# A minibinder against a Sinirhodobacter nucleotidyltransferase

The starting design is a helical minibinder of 93 residues, set against a nucleotidyltransferase from Sinirhodobacter, possibly a single domain of it.

Target: MGDVPEKPSQALMQGRHVIRQLVAQHRASNPRVFGSVLRREDGEDSDLDILVDPMPQTTLFDLGGLQEALEEALDVRVDVRTPRDLPERVRYRVLSEAVPV

Starting design: MSRERRKEIKEKIKEALEIYIENGIDKESLIEILQAILDLLEDAAEEDDDPRLKKDIRLLKFFIRFIKNMEFVDEEELKQVAKEIEDFLDKLD

Modelled complex:
Amino acid sequence: MGDVPEKPSQALMQGRHVIRQLVAQHRASNPRVFGSVLRREDGEDSDLDILVDPMPQTTLFDLGGLQEALEEALDVRVDVRTPRDLPERVRYRVLSEAVPV
Amino acid sequence: MSRERRKEIKEKIKEALEIYIENGIDKESLIEILQAILDLLEDAAEEDDDPRLKKDIRLLKFFIRFIKNMEFVDEEELKQVAKEIEDFLDKLD
């Protein structure tokens, strides 16, 4: 067990493989990060913003479960979004700037 | 509130979910039902430091946020979510 990350960017750096594994286990794909982590503006209270693509059969319980599993594994606040769950005002910007995990 | 009153409120919420599953088509009504469940769990969490309650509260907040942000929602998708919420509510003691 490694050091507990103090902020989302550290959690991302330490947990890329765990993120990919949990995303697949919850019937989703294409994990990407966006938000303050990309700009290195994250602090200890920031969320790790992760964007995923659901499969046709993916339920809200799968996505909510993924968020909980990521928080448990990474020990930081995680905000799981899908393109459909992004606010309309920022949807195109987030989709264009998000970077693969 | 008392445990007995929470059981009464839970039964009323379940009745609302059953009506929604049969007749509901709008996301606003489902959000109201989800908010009622969230209020019930948050009240219980004031008296019980149960990690399962905290997890359930976060899950409900995720559902409410997700549904609020959806621009277009399929009626069948909402009914499926409502059925899943009913199953979740039945597992709560």

Binder helix 3 lays Leu59, Phe62, Phe63, Phe66 and Ile67 on the target surface around Leu60, Phe61, Leu63 and Gly64. On either side, binder Arg58 pairs with target Glu68 and Glu71, and binder Arg65 with target Asp79 and Asp85. The following loop reaches target Arg84 and Arg91, while helix 4 covers target Thr59, Leu60 and Phe61.

All structures and binding outcomes here are computed, not measured. Each step changes the incumbent, the best design so far.

## Helix 3 and its neighbours

With histidine in place of Arg58 and valine in place of Glu77, predicted binding is worse than the incumbent's. The old side chains form salt bridges, Arg58 to target Glu68 and Glu71, and Glu77 to target Arg84. Losing these charges may be the cost, but the variant's placement is too uncertain to show it.

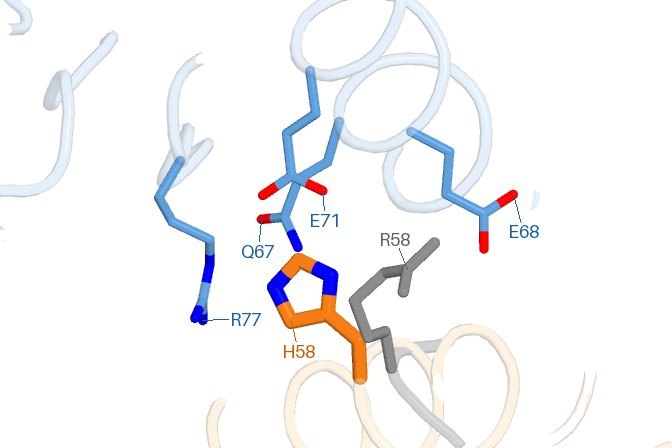
Histidine in place of Arg58 near target Gln67, Glu68 and Glu71, with the old side chain gray, the new one orange and target residues blue. Dashes in these pictures mark polar contacts in a single prediction; the discussion ignores those that don't recur across predictions.

For methionine in place of Phe63 and arginine in place of Glu84, the predicted call is flat. Both keep contact with target Phe61, though they let go of target Leu60 and Thr59 respectively. Binder Phe72 also loses its backbone hydrogen bond to target Arg84. The Phe61 packing that survives may be enough.

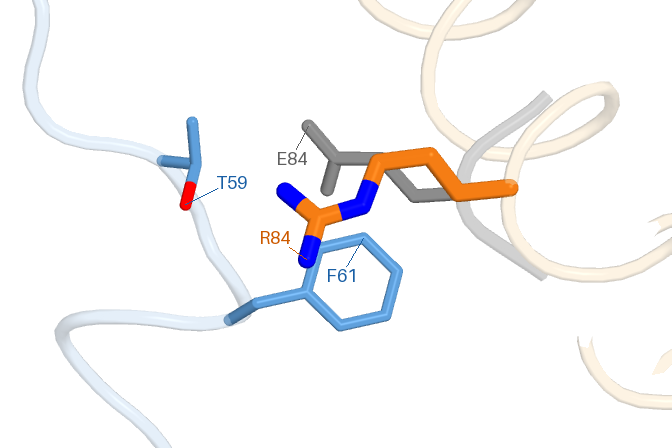
Arginine in place of Glu84, beside target Thr59 and Phe61.

Alanine in place of Arg58 with methionine in place of Phe62 gives a large predicted loss. No reliable pose emerges. Alanine cannot form the arginine's salt bridges, and methionine lacks the flat ring that rests on target Leu63, Gly64, Gln67 and Val80, so either could be responsible.

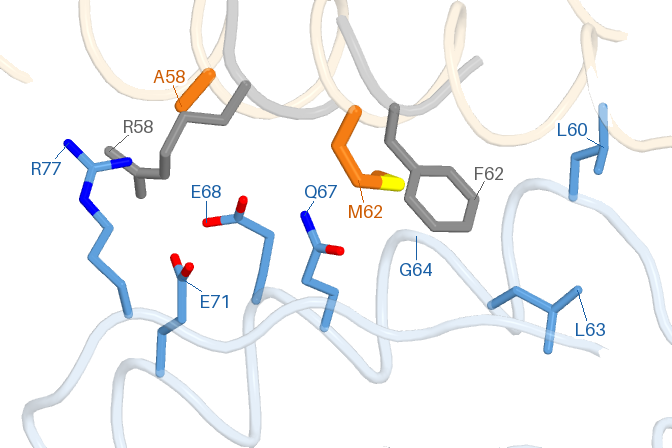
Alanine in place of Arg58 and methionine in place of Phe62, laid onto the earlier pose near target Leu63, Gly64, Gln67, Glu68 and Glu71.

The variant with glutamine in place of Lys55 and glycine in place of Phe72 is predicted to engage the target about as strongly as the incumbent. Packing on target Glu68 and the backbone bond to target Arg84 fade to glancing contacts, and binder Arg58 loses its bridge to Glu68. These edge contacts appear dispensable.

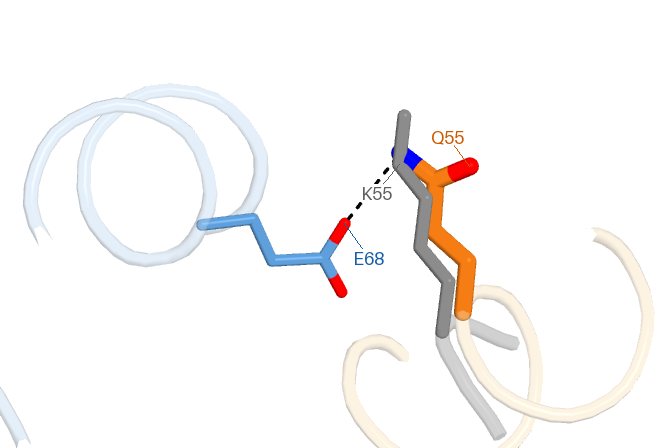
Glutamine in place of Lys55, beside target Glu68.

The binder bearing leucine in place of Phe62 and proline in place of Glu71 is expected to stick less well than the incumbent. Its pose is unresolved. Leucine offers less surface to the patch around target Gly64, while proline stiffens the loop and cannot pair with target Arg91 as the glutamate does.

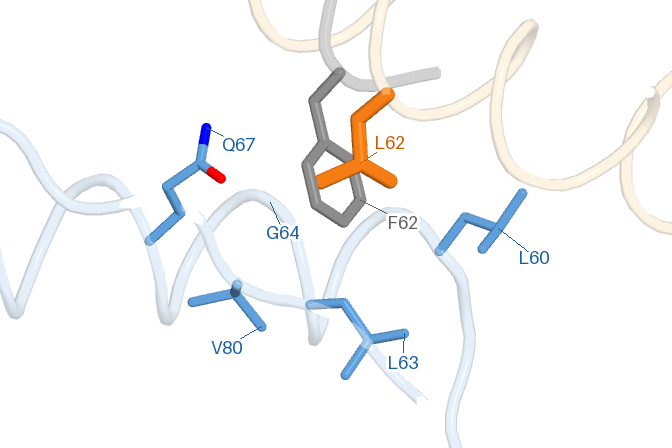
Leucine in place of Phe62, near target Leu63, Gly64, Gln67 and Val80.

## The polar flanks and the loop

Lysine in place of Asn69 with glutamate in place of Asp74 makes a weaker predicted hit than the incumbent. Asn69 hydrogen-bonds to target Asp85, including its backbone, whereas lysine gives this up and brings a positive charge near target Arg81. Binder Lys55 also leaves target Glu68, and Arg58 leaves target Glu71. Binder position 74 has no lasting contact either way, making the lysine the likelier cause.

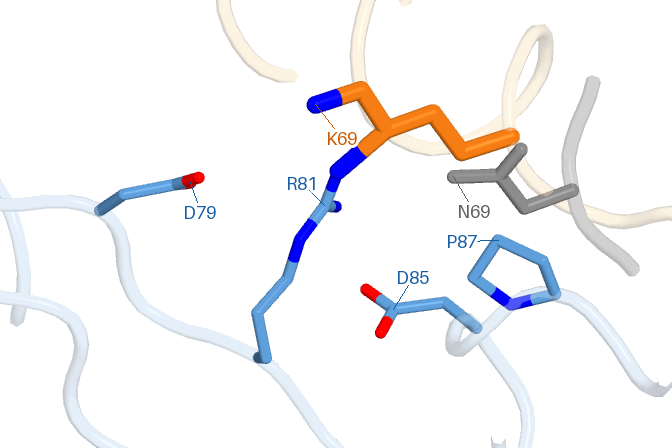
Lysine in place of Asn69, near target Asp79, Arg81, Asp85 and Pro87.

With tyrosine in place of Arg58 and isoleucine in place of Phe62, computed binding is worse than the incumbent's. The variant cannot be placed with confidence. Isoleucine branches close to the backbone and may fit poorly where the ring lies against target Gly64, though the arginine's charge goes at the same time.

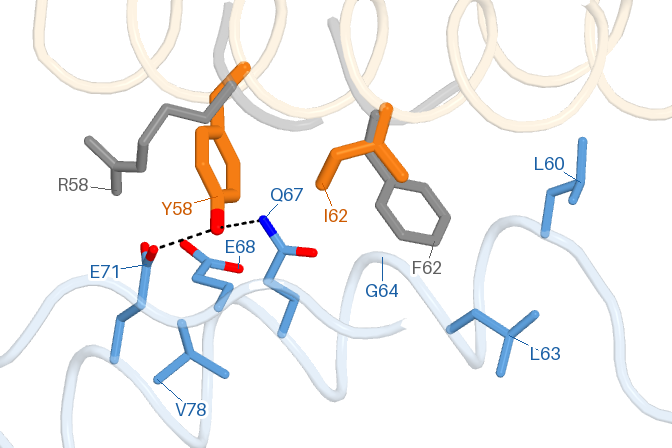
Tyrosine in place of Arg58 and isoleucine in place of Phe62, near target Leu63, Gly64, Gln67, Glu68 and Glu71.

For phenylalanine in place of Arg58 and tyrosine in place of Phe72, predicted binding is down. The ring at 58 packs on target Gln67, Glu68 and Glu71 but offers them no polar partner, which may cost more than binder Lys55 recovers by bridging to Glu68. Tyr72 only grazes target Arg84, without the former backbone bond.

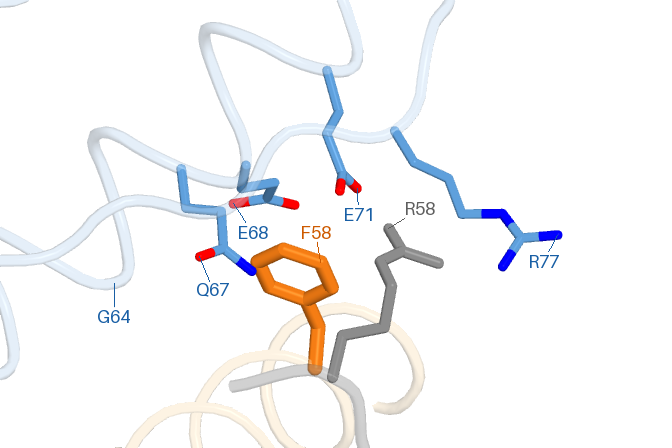
Phenylalanine in place of Arg58, beside target Gln67, Glu68 and Glu71.

Leucine in place of Phe62 with aspartate in place of Arg65 yields a large predicted loss, with no dependable pose. The aromatic packing goes together with the arginine's bridges to target Asp79 and Asp85 and its bond to the target Val80 backbone. Their shares cannot be separated, but every replacement of Phe62 so far accompanies an uncertain placement.

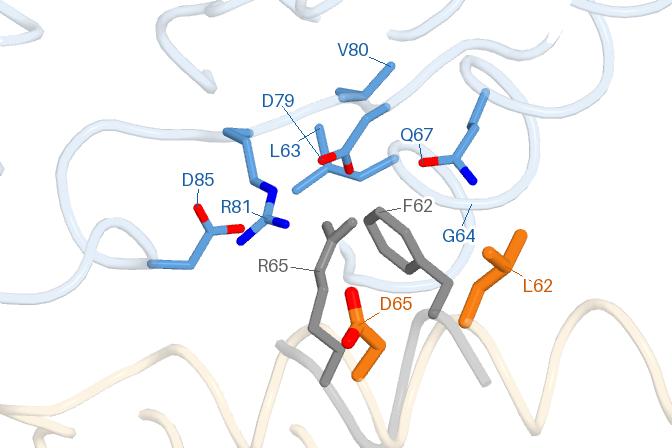
Leucine in place of Phe62 and aspartate in place of Arg65, near target Leu63, Asp79, Val80, Arg81 and Asp85.

## Around target Leu60 and Phe61

The variant with methionine in place of Leu59 and alanine in place of binder Leu60 is predicted to engage more strongly than the incumbent, and replaces it. Methionine covers target Phe61 and Gly64 just as leucine does, and binder position 60 makes no steady contact. The backbone bond to target Arg84 passes from binder Phe72 to Glu71, while Lys55 leaves target Glu68 and Arg58 leaves target Glu71. A subtle reseating is plausible, but the contacts do not explain the gain.

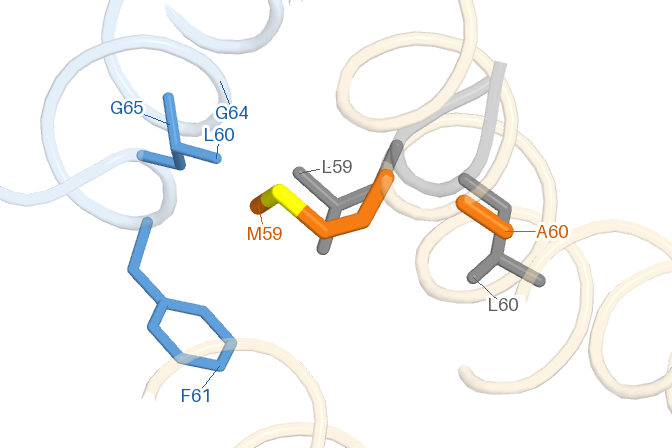
Methionine in place of Leu59 and alanine in place of binder Leu60, with target Leu60, Phe61, Gly64 and Gly65.

The binder bearing glutamine in place of Glu84 and leucine in place of Phe88 is expected to stick better than the incumbent, and both changes carry forward. Glutamine keeps the packing on target Thr59 and the bond to the target Leu60 backbone that glutamate has by this stage. Leucine, like phenylalanine, meets target Phe61. With the partners unchanged, a neutral amide and a smaller hydrophobe may simply fit more comfortably.

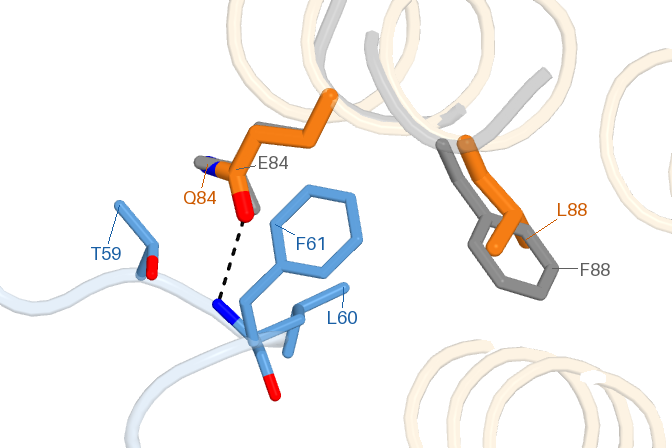
Glutamine in place of Glu84 and leucine in place of Phe88, beside target Thr59, Leu60 and Phe61.

Tryptophan in place of Phe66 with serine in place of Asp74 makes a far weaker predicted hit. Tryptophan stays on target Leu60 and Asp85 and bonds to target Thr82, but loses target Leu63, perhaps because the larger ring cannot settle as deeply. Binder Lys55 gains a bridge to target Glu72. Ser74 has no steady contact, though an effect on the loop remains possible.

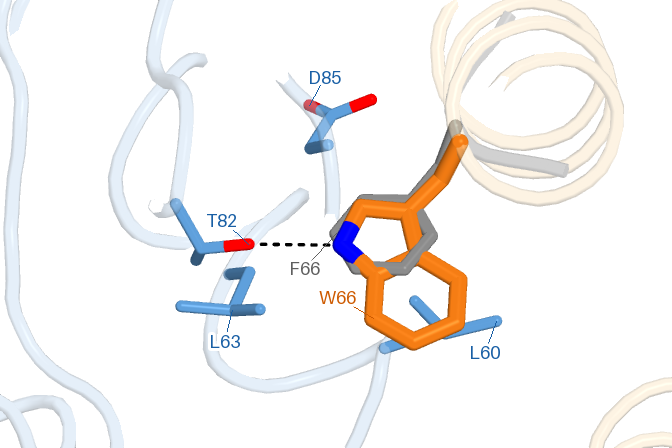
Tryptophan in place of Phe66, near target Leu60, Leu63, Thr82 and Asp85.

With tyrosine in place of both Arg58 and Phe66, predicted binding is on par with the incumbent's, which stays. Tyr66 reaches target Thr82 while keeping all of phenylalanine's packing, including target Leu63. Tyr58 trades the salt bridge for packing and hydrogen bonds across target Gln67, Glu68 and Glu71, and binder Lys55 takes over the Glu68 bridge. Position 58 thus seems able to manage without a charge here.

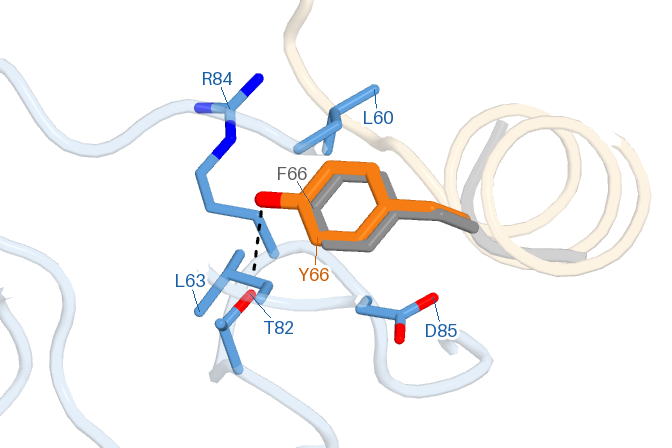
Tyrosine in place of Phe66, near target Leu60, Leu63, Thr82 and Asp85.

## Helix 4 and the polar rim

For valine in place of Ile67 and phenylalanine in place of Leu88, predicted binding is sharply down. Binder position 67 has no steady target contact before or after. Phe88 still meets target Phe61, but binder Asp87 no longer does. Crowding by the ring would fit the earlier gain with leucine, although valine could also loosen the binder's own packing.

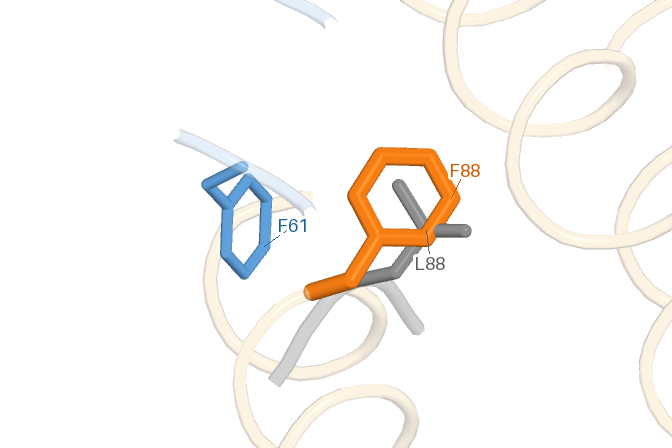
Phenylalanine in place of Leu88, beside target Phe61.

Tyrosine in place of Gln84 with lysine in place of Leu88 brings a large predicted loss. Tyrosine moves onto target Phe61, giving up Thr59 and the Leu60 backbone bond. Lys88 makes no lasting contact, binder Met59 loses Phe61, and binder Glu71 loses its bond to target Arg84. Binder Arg58 switches from target Glu68 to Glu71, and binder Glu77 touches target Leu60. Such widespread shifts suggest that disturbing the cover over Phe61 unseats the binder.

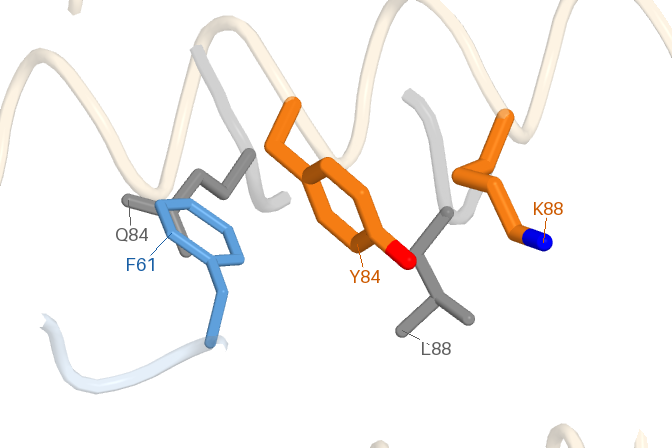
Tyrosine in place of Gln84 and lysine in place of Leu88 beside target Phe61, with the old binder laid onto the new pose.

The variant with aspartate in place of Arg65 and asparagine in place of Phe72 is predicted to engage about as strongly as the incumbent, and is not kept. Aspartate gives up the bonds to target Gln67 and Val80 and faces like charges at Asp79 and Asp85, but pairs with target Arg81. Asn72 only brushes target Arg84 and Glu88, and binder Met70 gains contact with Arg84. This mixed patch apparently accepts either charge, which casts suspicion on the Phe62 change in the earlier pairing with aspartate.

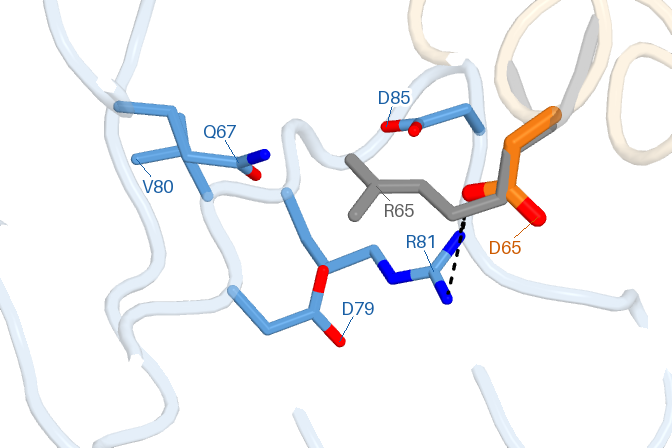
Aspartate in place of Arg65, near target Gln67, Asp79, Val80, Arg81 and Asp85.

## What the target asks of a binder

The best design carries Met59, Ala60, Gln84 and Leu88. It has a confidently modelled interface and is predicted to bind far better than the start.

Final design: MSRERRKEIKEKIKEALEIYIENGIDKESLIEILQAILDLLEDAAEEDDDPRLKKDIRMAKFFIRFIKNMEFVDEEELKQVAKQIEDLLDKLD

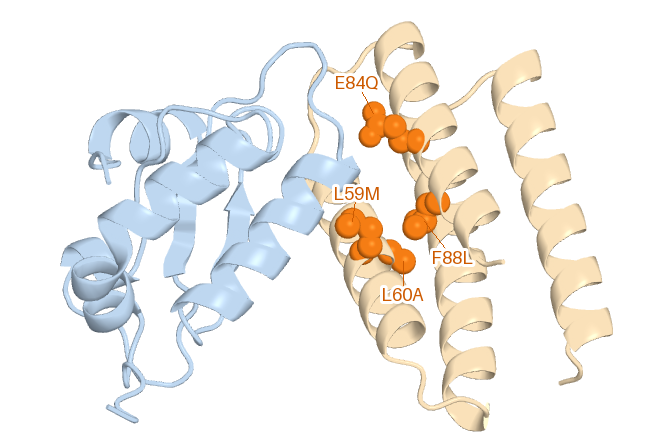
The final complex, with the target pale blue, the binder pale orange and side chains that differ from the start as orange spheres.

Because changes come in pairs, lessons about single positions are inferences. The predictions favor a hydrophobic centre, with phenylalanine at binder position 62 over target Leu63 and Gly64, and phenylalanine or tyrosine at 66, reaching target Leu60 and Leu63. Around target Phe61 they favor methionine at binder position 59, alongside alanine at 60, with phenylalanine or methionine at 63 and leucine at 88. Glutamine at 84 suits target Thr59 and the Leu60 backbone.

The rim allows more freedom. Binder position 58 does best with a long polar side chain, arginine or in one setting tyrosine, facing target Glu68. Position 65 can take either charge, 55 and 72 tolerate change, and asparagine suits 69 beside target Asp85. The predictions argue against non-aromatic residues at binder position 62, tryptophan at 66, lysine at 69, and aromatic bulk or lysine in the pair at 84 and 88.